# Binding a helix and its neighboring loops on YN1551_1488

A site built from a helix and adjoining loops poses a mixed chemical problem. A binder must cover nonpolar side chains, accommodate nearby charges, and compensate any polar group it takes away from water. Here the site belongs to the UPF0148 protein YN1551_1488 of Saccharolobus islandicus, and its partner is a helical minibinder of 92 residues. Every structure and binding outcome below is computed, not measured.

Target sequence: MTNESEVGVKKAAELLRQGATMLEEACPICKMPLFKLKNGDVVCPVHGKVYIVKSDDEEKIVKRNLQLDEIESILIDGLYLSAKKMKEDPLDSERIIQIIRYLDALERLRKIKINSSE

Starting binder: SNILGKSKRKQKRIVKKLIRIVNEIKKNPEEYEDVLELSLRVFAAMMNVDDDDSDKNKRFLMIAIRTLLRNVKLDSKPMRELSRLLKVMLHD

Each variant is made from the best design so far, the incumbent, and compared with it. Target residues are labeled as such, and all others belong to the binder.

## 1. N23→M + A44→S

N23, in the binder's first helix, hydrogen-bonds to the backbone of target M22. A44, in the second helix, only grazes target M32.

The calculation strongly disfavors the pair, and the starting design stays. No reliable bound arrangement emerges. Methionine cannot replace the amide's hydrogen bond, a plausible cause, although the serine may contribute.

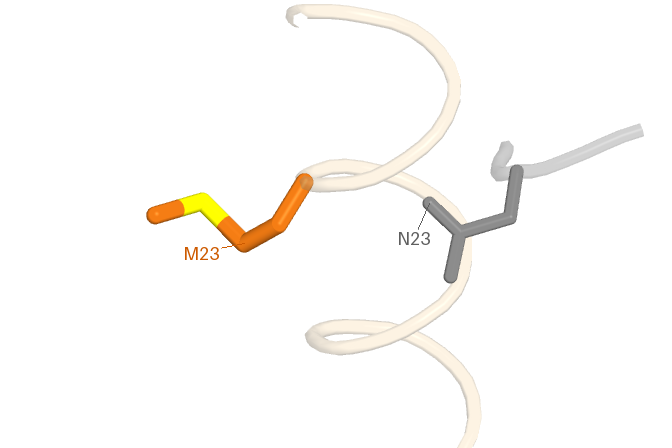
N23→M with the old binder overlaid on the new pose; old side chains are gray, new ones orange, and target residues, where drawn in these close-ups, blue. Dashes in these pictures mark polar contacts in a single prediction; the text goes by what most predictions agree on, which may be fewer bonds.

## 2. N23→F + L40→E

N23 is replaced again, now with L40, which lies in the second helix against target V9, A12, A13, L16 and M22.

This variant ranks far worse, and its placement is uncertain. Either change could be responsible: phenylalanine has no side-chain hydrogen-bond donor, and glutamate brings a charge to a nonpolar patch.

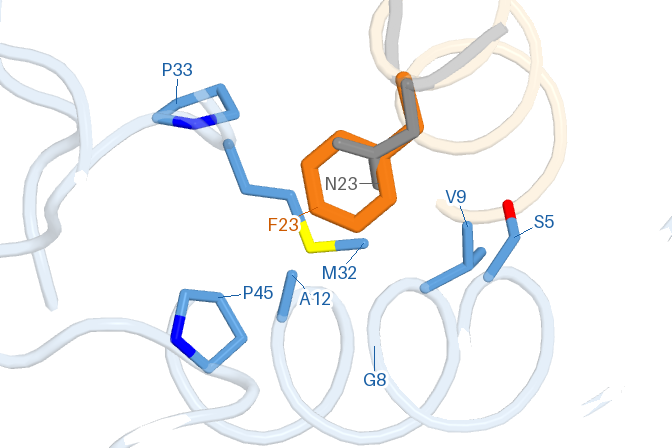
N23→F with the old binder overlaid on the new pose, among target residues including V9, A12, M32 and P33.

## 3. N23→L + E37→W

Leucine replaces the amide that meets the backbone of target M22. E37, in the second helix, starts with a salt bridge to target K10.

Predicted binding is greatly reduced, with no trustworthy pose to inspect. Leucine is close to asparagine in size, suggesting that polarity matters at position 23, though each replacement there has come with a second change.

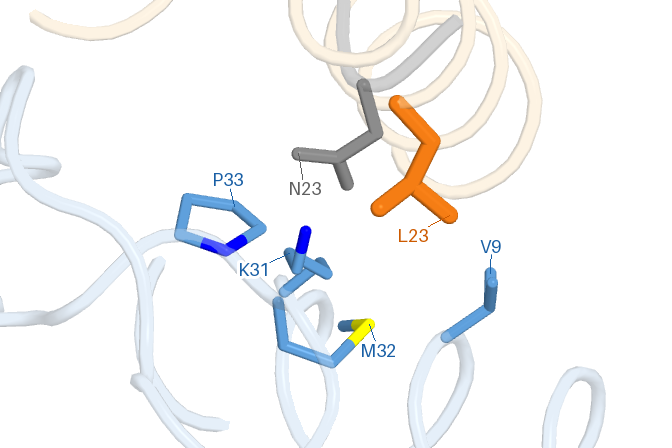
N23→L with the old binder overlaid on the new pose, beside target V9, K31, M32 and P33.

## 4. K26→Y + L36→W

K26, in the first helix, rests against target L16 and A20 and hydrogen-bonds to target T21 and the backbone of target G19 and A20. L36, in the second helix, just brushes target L16.

The variant is far inferior by the score and cannot be placed with confidence. Tyrosine probably cannot reproduce the bonds of lysine's ammonium group, and tryptophan may crowd the target helix.

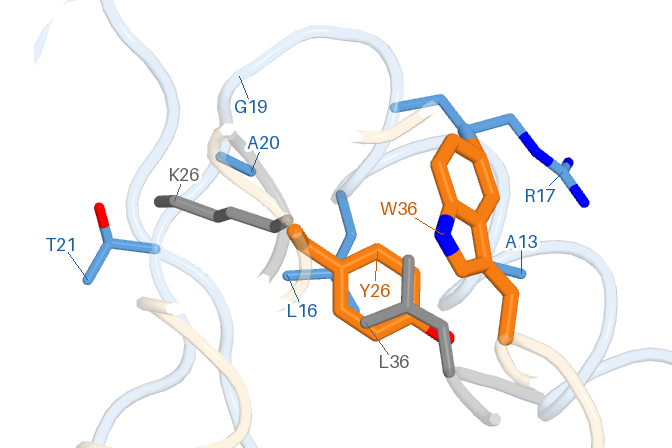
K26→Y + L36→W with target A13, L16, R17, G19, A20 and T21.

## 5. E30→D

E30 sits in the loop between the first two helices and has no persistent target partner.

Shortening it is favored by the calculation, and this variant becomes the incumbent. D30 forms a salt bridge with target R17 and the binder shifts, bringing E33 to target K10 and L36 against target A12 and A13. Some contacts lapse, including the bond from K26 to target G19. The gain belongs to this single change, perhaps because the shorter side chain positions its carboxylate better.

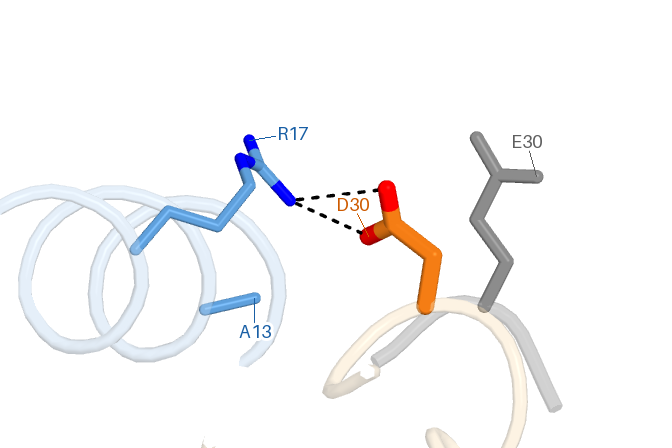
E30→D with the old binder overlaid on the new pose, beside target A13 and R17.

## 6. E37→L + A44→H

In the shifted pose, E37 lies against target V9, and A44 against target K31.

Predicted binding is improved, and both changes carry forward. H44 hydrogen-bonds to the backbone of target C30 and contacts target K31 and M32, while L37 only skims target V9 and A13. K26 regains target G19, and E33 trades target K10 for target R17. The new backbone bond is an attractive explanation, but its effect cannot be separated from the leucine's.

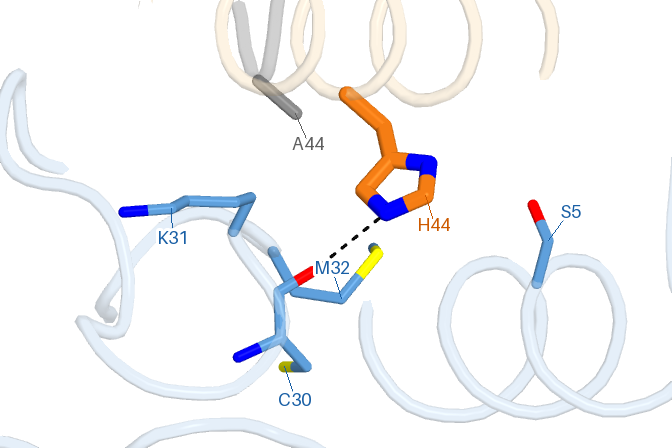
A44→H with target S5, C30, K31 and M32.

## 7. L40→V + H91→N

L40 covers target V9, A12, A13, L16 and M22. H91, in the fourth helix, makes no lasting contact with the target.

The pair ranks better and becomes the incumbent. V40 touches target V9, A12 and P33, L37 settles against target V9 and A13, and N91 remains outside the interface. A smaller residue at position 40 may let the second helix seat better, although neither change is tested alone.

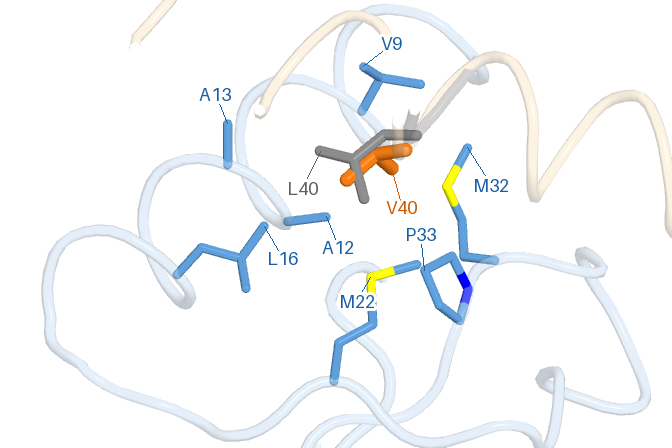
L40→V among target residues including V9, A12, L16, M22 and P33.

## 8. D30→W + D51→T

Both aspartates form salt bridges, D30 with target R17 and D51, in the second helix, with target K31.

Predicted binding is essentially unchanged, so the incumbent stays. W30 and T51 lie against the same respective partners, and M47 also reaches target K31. Added packing may offset the lost charge pairs.

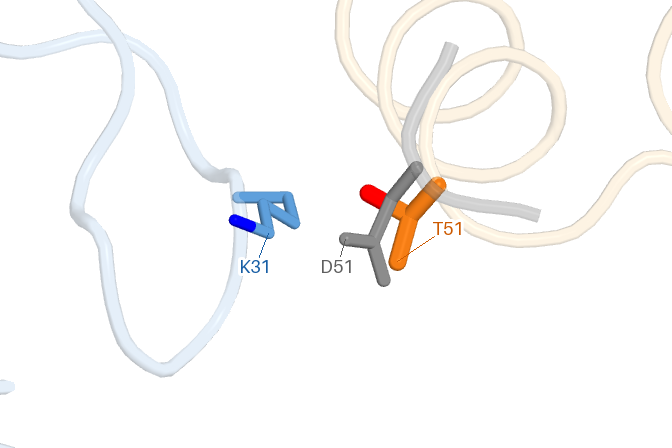
D51→T beside target K31.

## 9. H44→N

H44 bonds to the backbone of target C30 and leans on target K31 and M32.

The variant ranks about level and is not adopted. N44 bonds to the backbone of target C30 and K31 while still touching target M32. The ring therefore seems dispensable when another compact polar group can engage this loop.

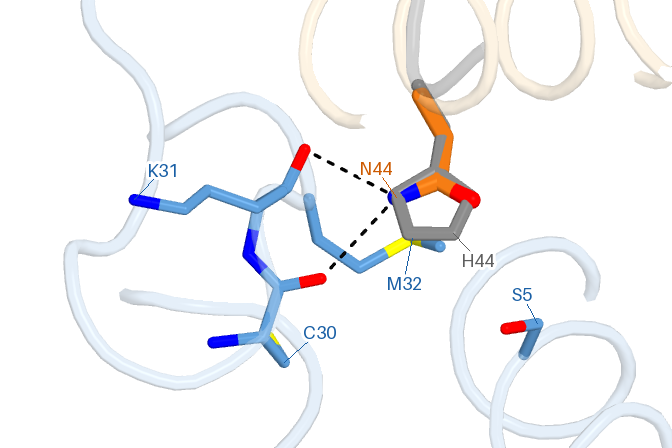
H44→N with target S5, C30, K31 and M32.

## 10. P29→Y + V40→F

The loop residue P29 contacts target R17, and V40 meets target V9, A12 and P33.

The calculation disfavors this combination. Y29 touches target A13 and R17, and F40 spreads across the nonpolar patch to target F35. However, K26 loses its bond to target G19, and E33 its bridge to target R17. The larger rings may gain their contacts by displacing useful polar ones.

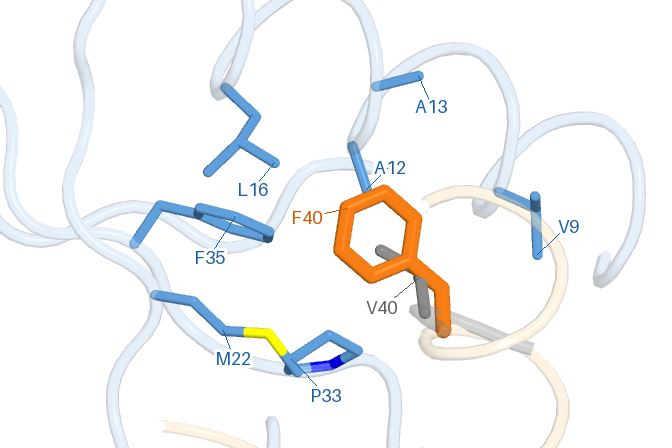
V40→F among target residues including V9, A12, L16, M22 and F35.

## 11. K26→H + N48→D

K26 bonds to the target loop from G19 to T21, while N48, in the second helix, scarcely reaches target K31.

Predicted binding is sharply reduced, and the calculation finds no dependable pose. Histidine probably lacks the reach and donor capacity of lysine, though a cost from D48 cannot be excluded.

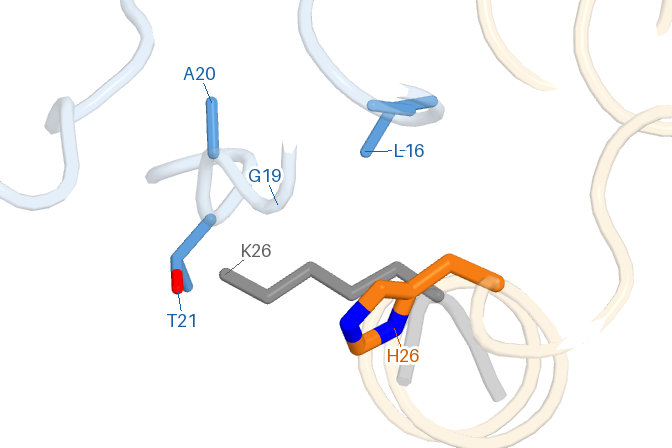
K26→H with target L16, G19, A20 and T21.

## 12. D30→Y + H44→I

D30 pairs with target R17, and H44 bonds to the backbone of target C30.

The result is far inferior by the score. Y30 still touches target R17, and I44 target K31 and M32, but both polar interactions disappear. Because variant 8 tolerates an aromatic residue at position 30, suspicion falls mainly on isoleucine, whose side chain cannot hydrogen-bond to the loop.

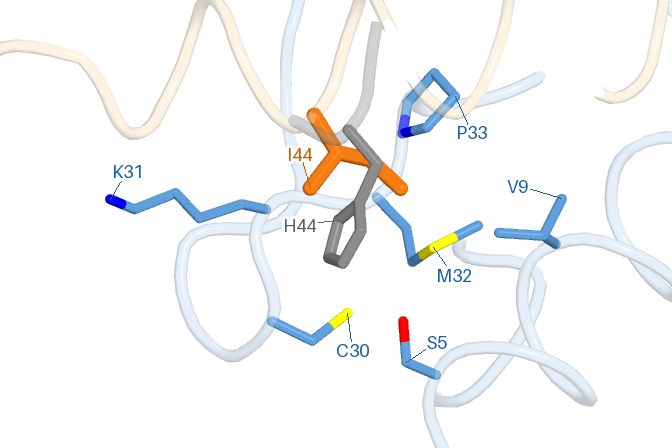
H44→I among target residues including C30, K31, M32 and P33.

## 13. V22→T + K26→A

V22, in the first helix, covers target L16 and M22, next to where K26 engages target G19, A20 and T21.

This variant ranks far worse. T22 keeps only target M22, and A26 only target L16, while D51 loses its bridge to target K31. Removing the lysine's bonds and putting a hydroxyl on a nonpolar surface probably both carry a cost.

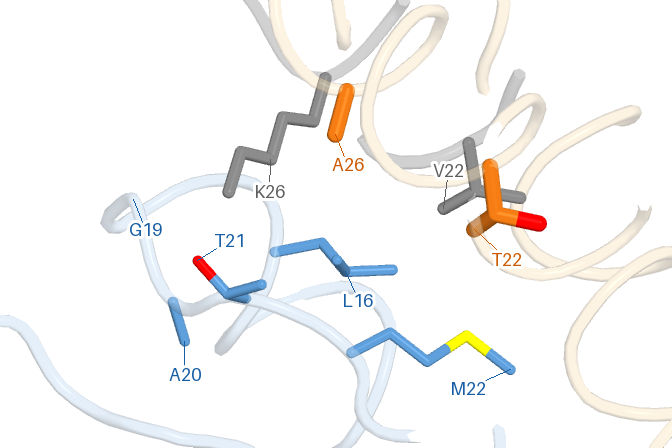
V22→T + K26→A with target L16, G19, A20, T21 and M22.

## 14. H44→W + M47→W

H44 engages target C30, K31 and M32. M47, a turn farther along the second helix, touches target A26.

Predicted binding is reduced. W44 keeps the backbone bond and adds target M1, S5 and V9, while W47 meets target A26 and K31. Elsewhere I19, E33 and L36 lose target L23, R17 and L16, respectively. The combined bulk may disturb the rest of the interface even with the bond preserved.

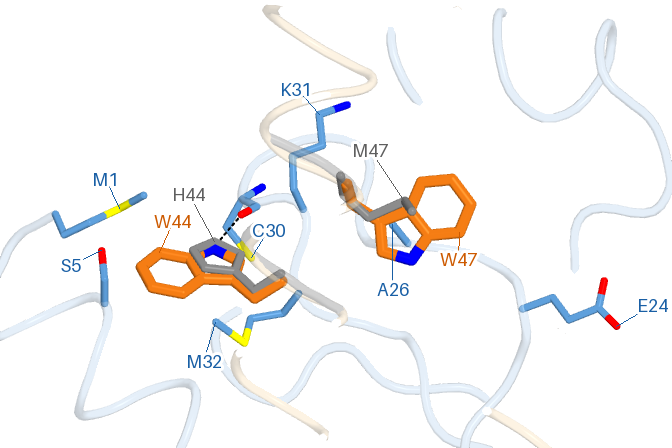
H44→W + M47→W among target residues including M1, S5, A26, C30 and K31.

## 15. K26→A + N48→L

The lysine that bonds to target G19, A20 and T21 is trimmed again, this time alongside a change at N48, a marginal neighbor of target K31.

The variant is disfavored by the calculation. L48 now rests against target K31, but A26 touches only target L16, and the missing loop bonds are the likely cost. The decline is smaller than in variant 13, so the accompanying change also matters.

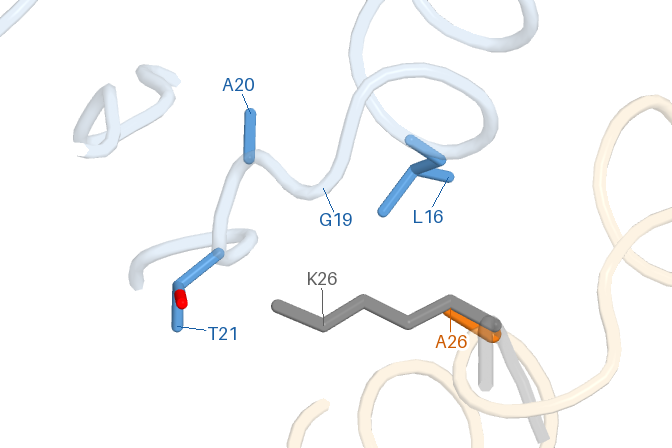
K26→A with target L16, G19, A20 and T21.

## 16. I19→V + P29→A

I19, in the first helix, lies along target M22, L23 and E24, and P29 meets target R17.

The score is about the same, and the incumbent stands. Both smaller residues keep those partners, which may explain the tolerance. E33 loses its bridge to target R17, while H44 and M47 pick up contacts.

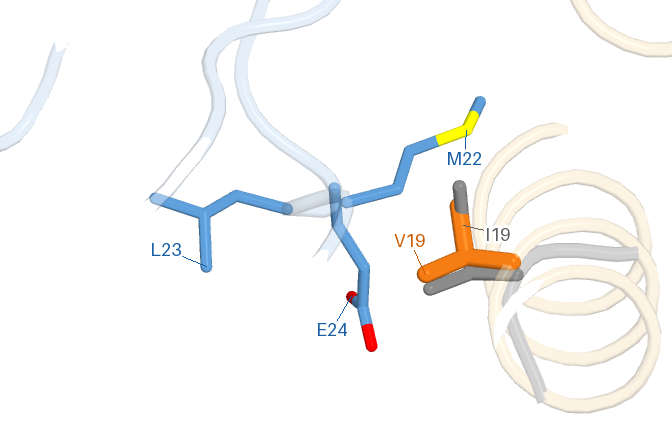
I19→V with target M22, L23 and E24.

## The resulting design and the target's preferences

Variant 7 is the best overall and ranks far better than the start. It carries E30→D + E37→L + L40→V + A44→H + H91→N, and its interface is predicted with confidence.

Final binder: SNILGKSKRKQKRIVKKLIRIVNEIKKNPDEYEDVLLLSVRVFHAMMNVDDDDSDKNKRFLMIAIRTLLRNVKLDSKPMRELSRLLKVMLND

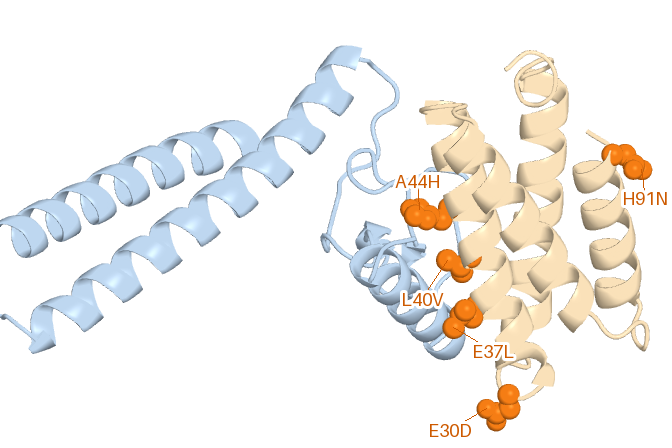
The final complex, with the target pale blue, the binder pale orange, and side chains that differ from the start as orange spheres.

The predictions favor hydrogen bonds to the backbone of the target's loops: N23 to target M22, K26 to target G19 and A20, and histidine or asparagine at position 44 to target C30. Between these anchors they favor modest nonpolar side chains, with V22, L36, L37 and V40 covering the target helix. F43 also lies against the target's loops, although it is never varied.

At the edge, aspartate is preferred to glutamate at position 30, opposite target R17, though packing can apparently substitute for peripheral salt bridges. Positions 19 and 29 accept smaller residues.

Since most evidence comes from paired changes, the cautions are inferences. The predictions argue against replacing N23 or K26, adding polarity at positions 22 or 40, placing isoleucine at position 44, and crowding the second helix's contact face with additional large aromatic rings.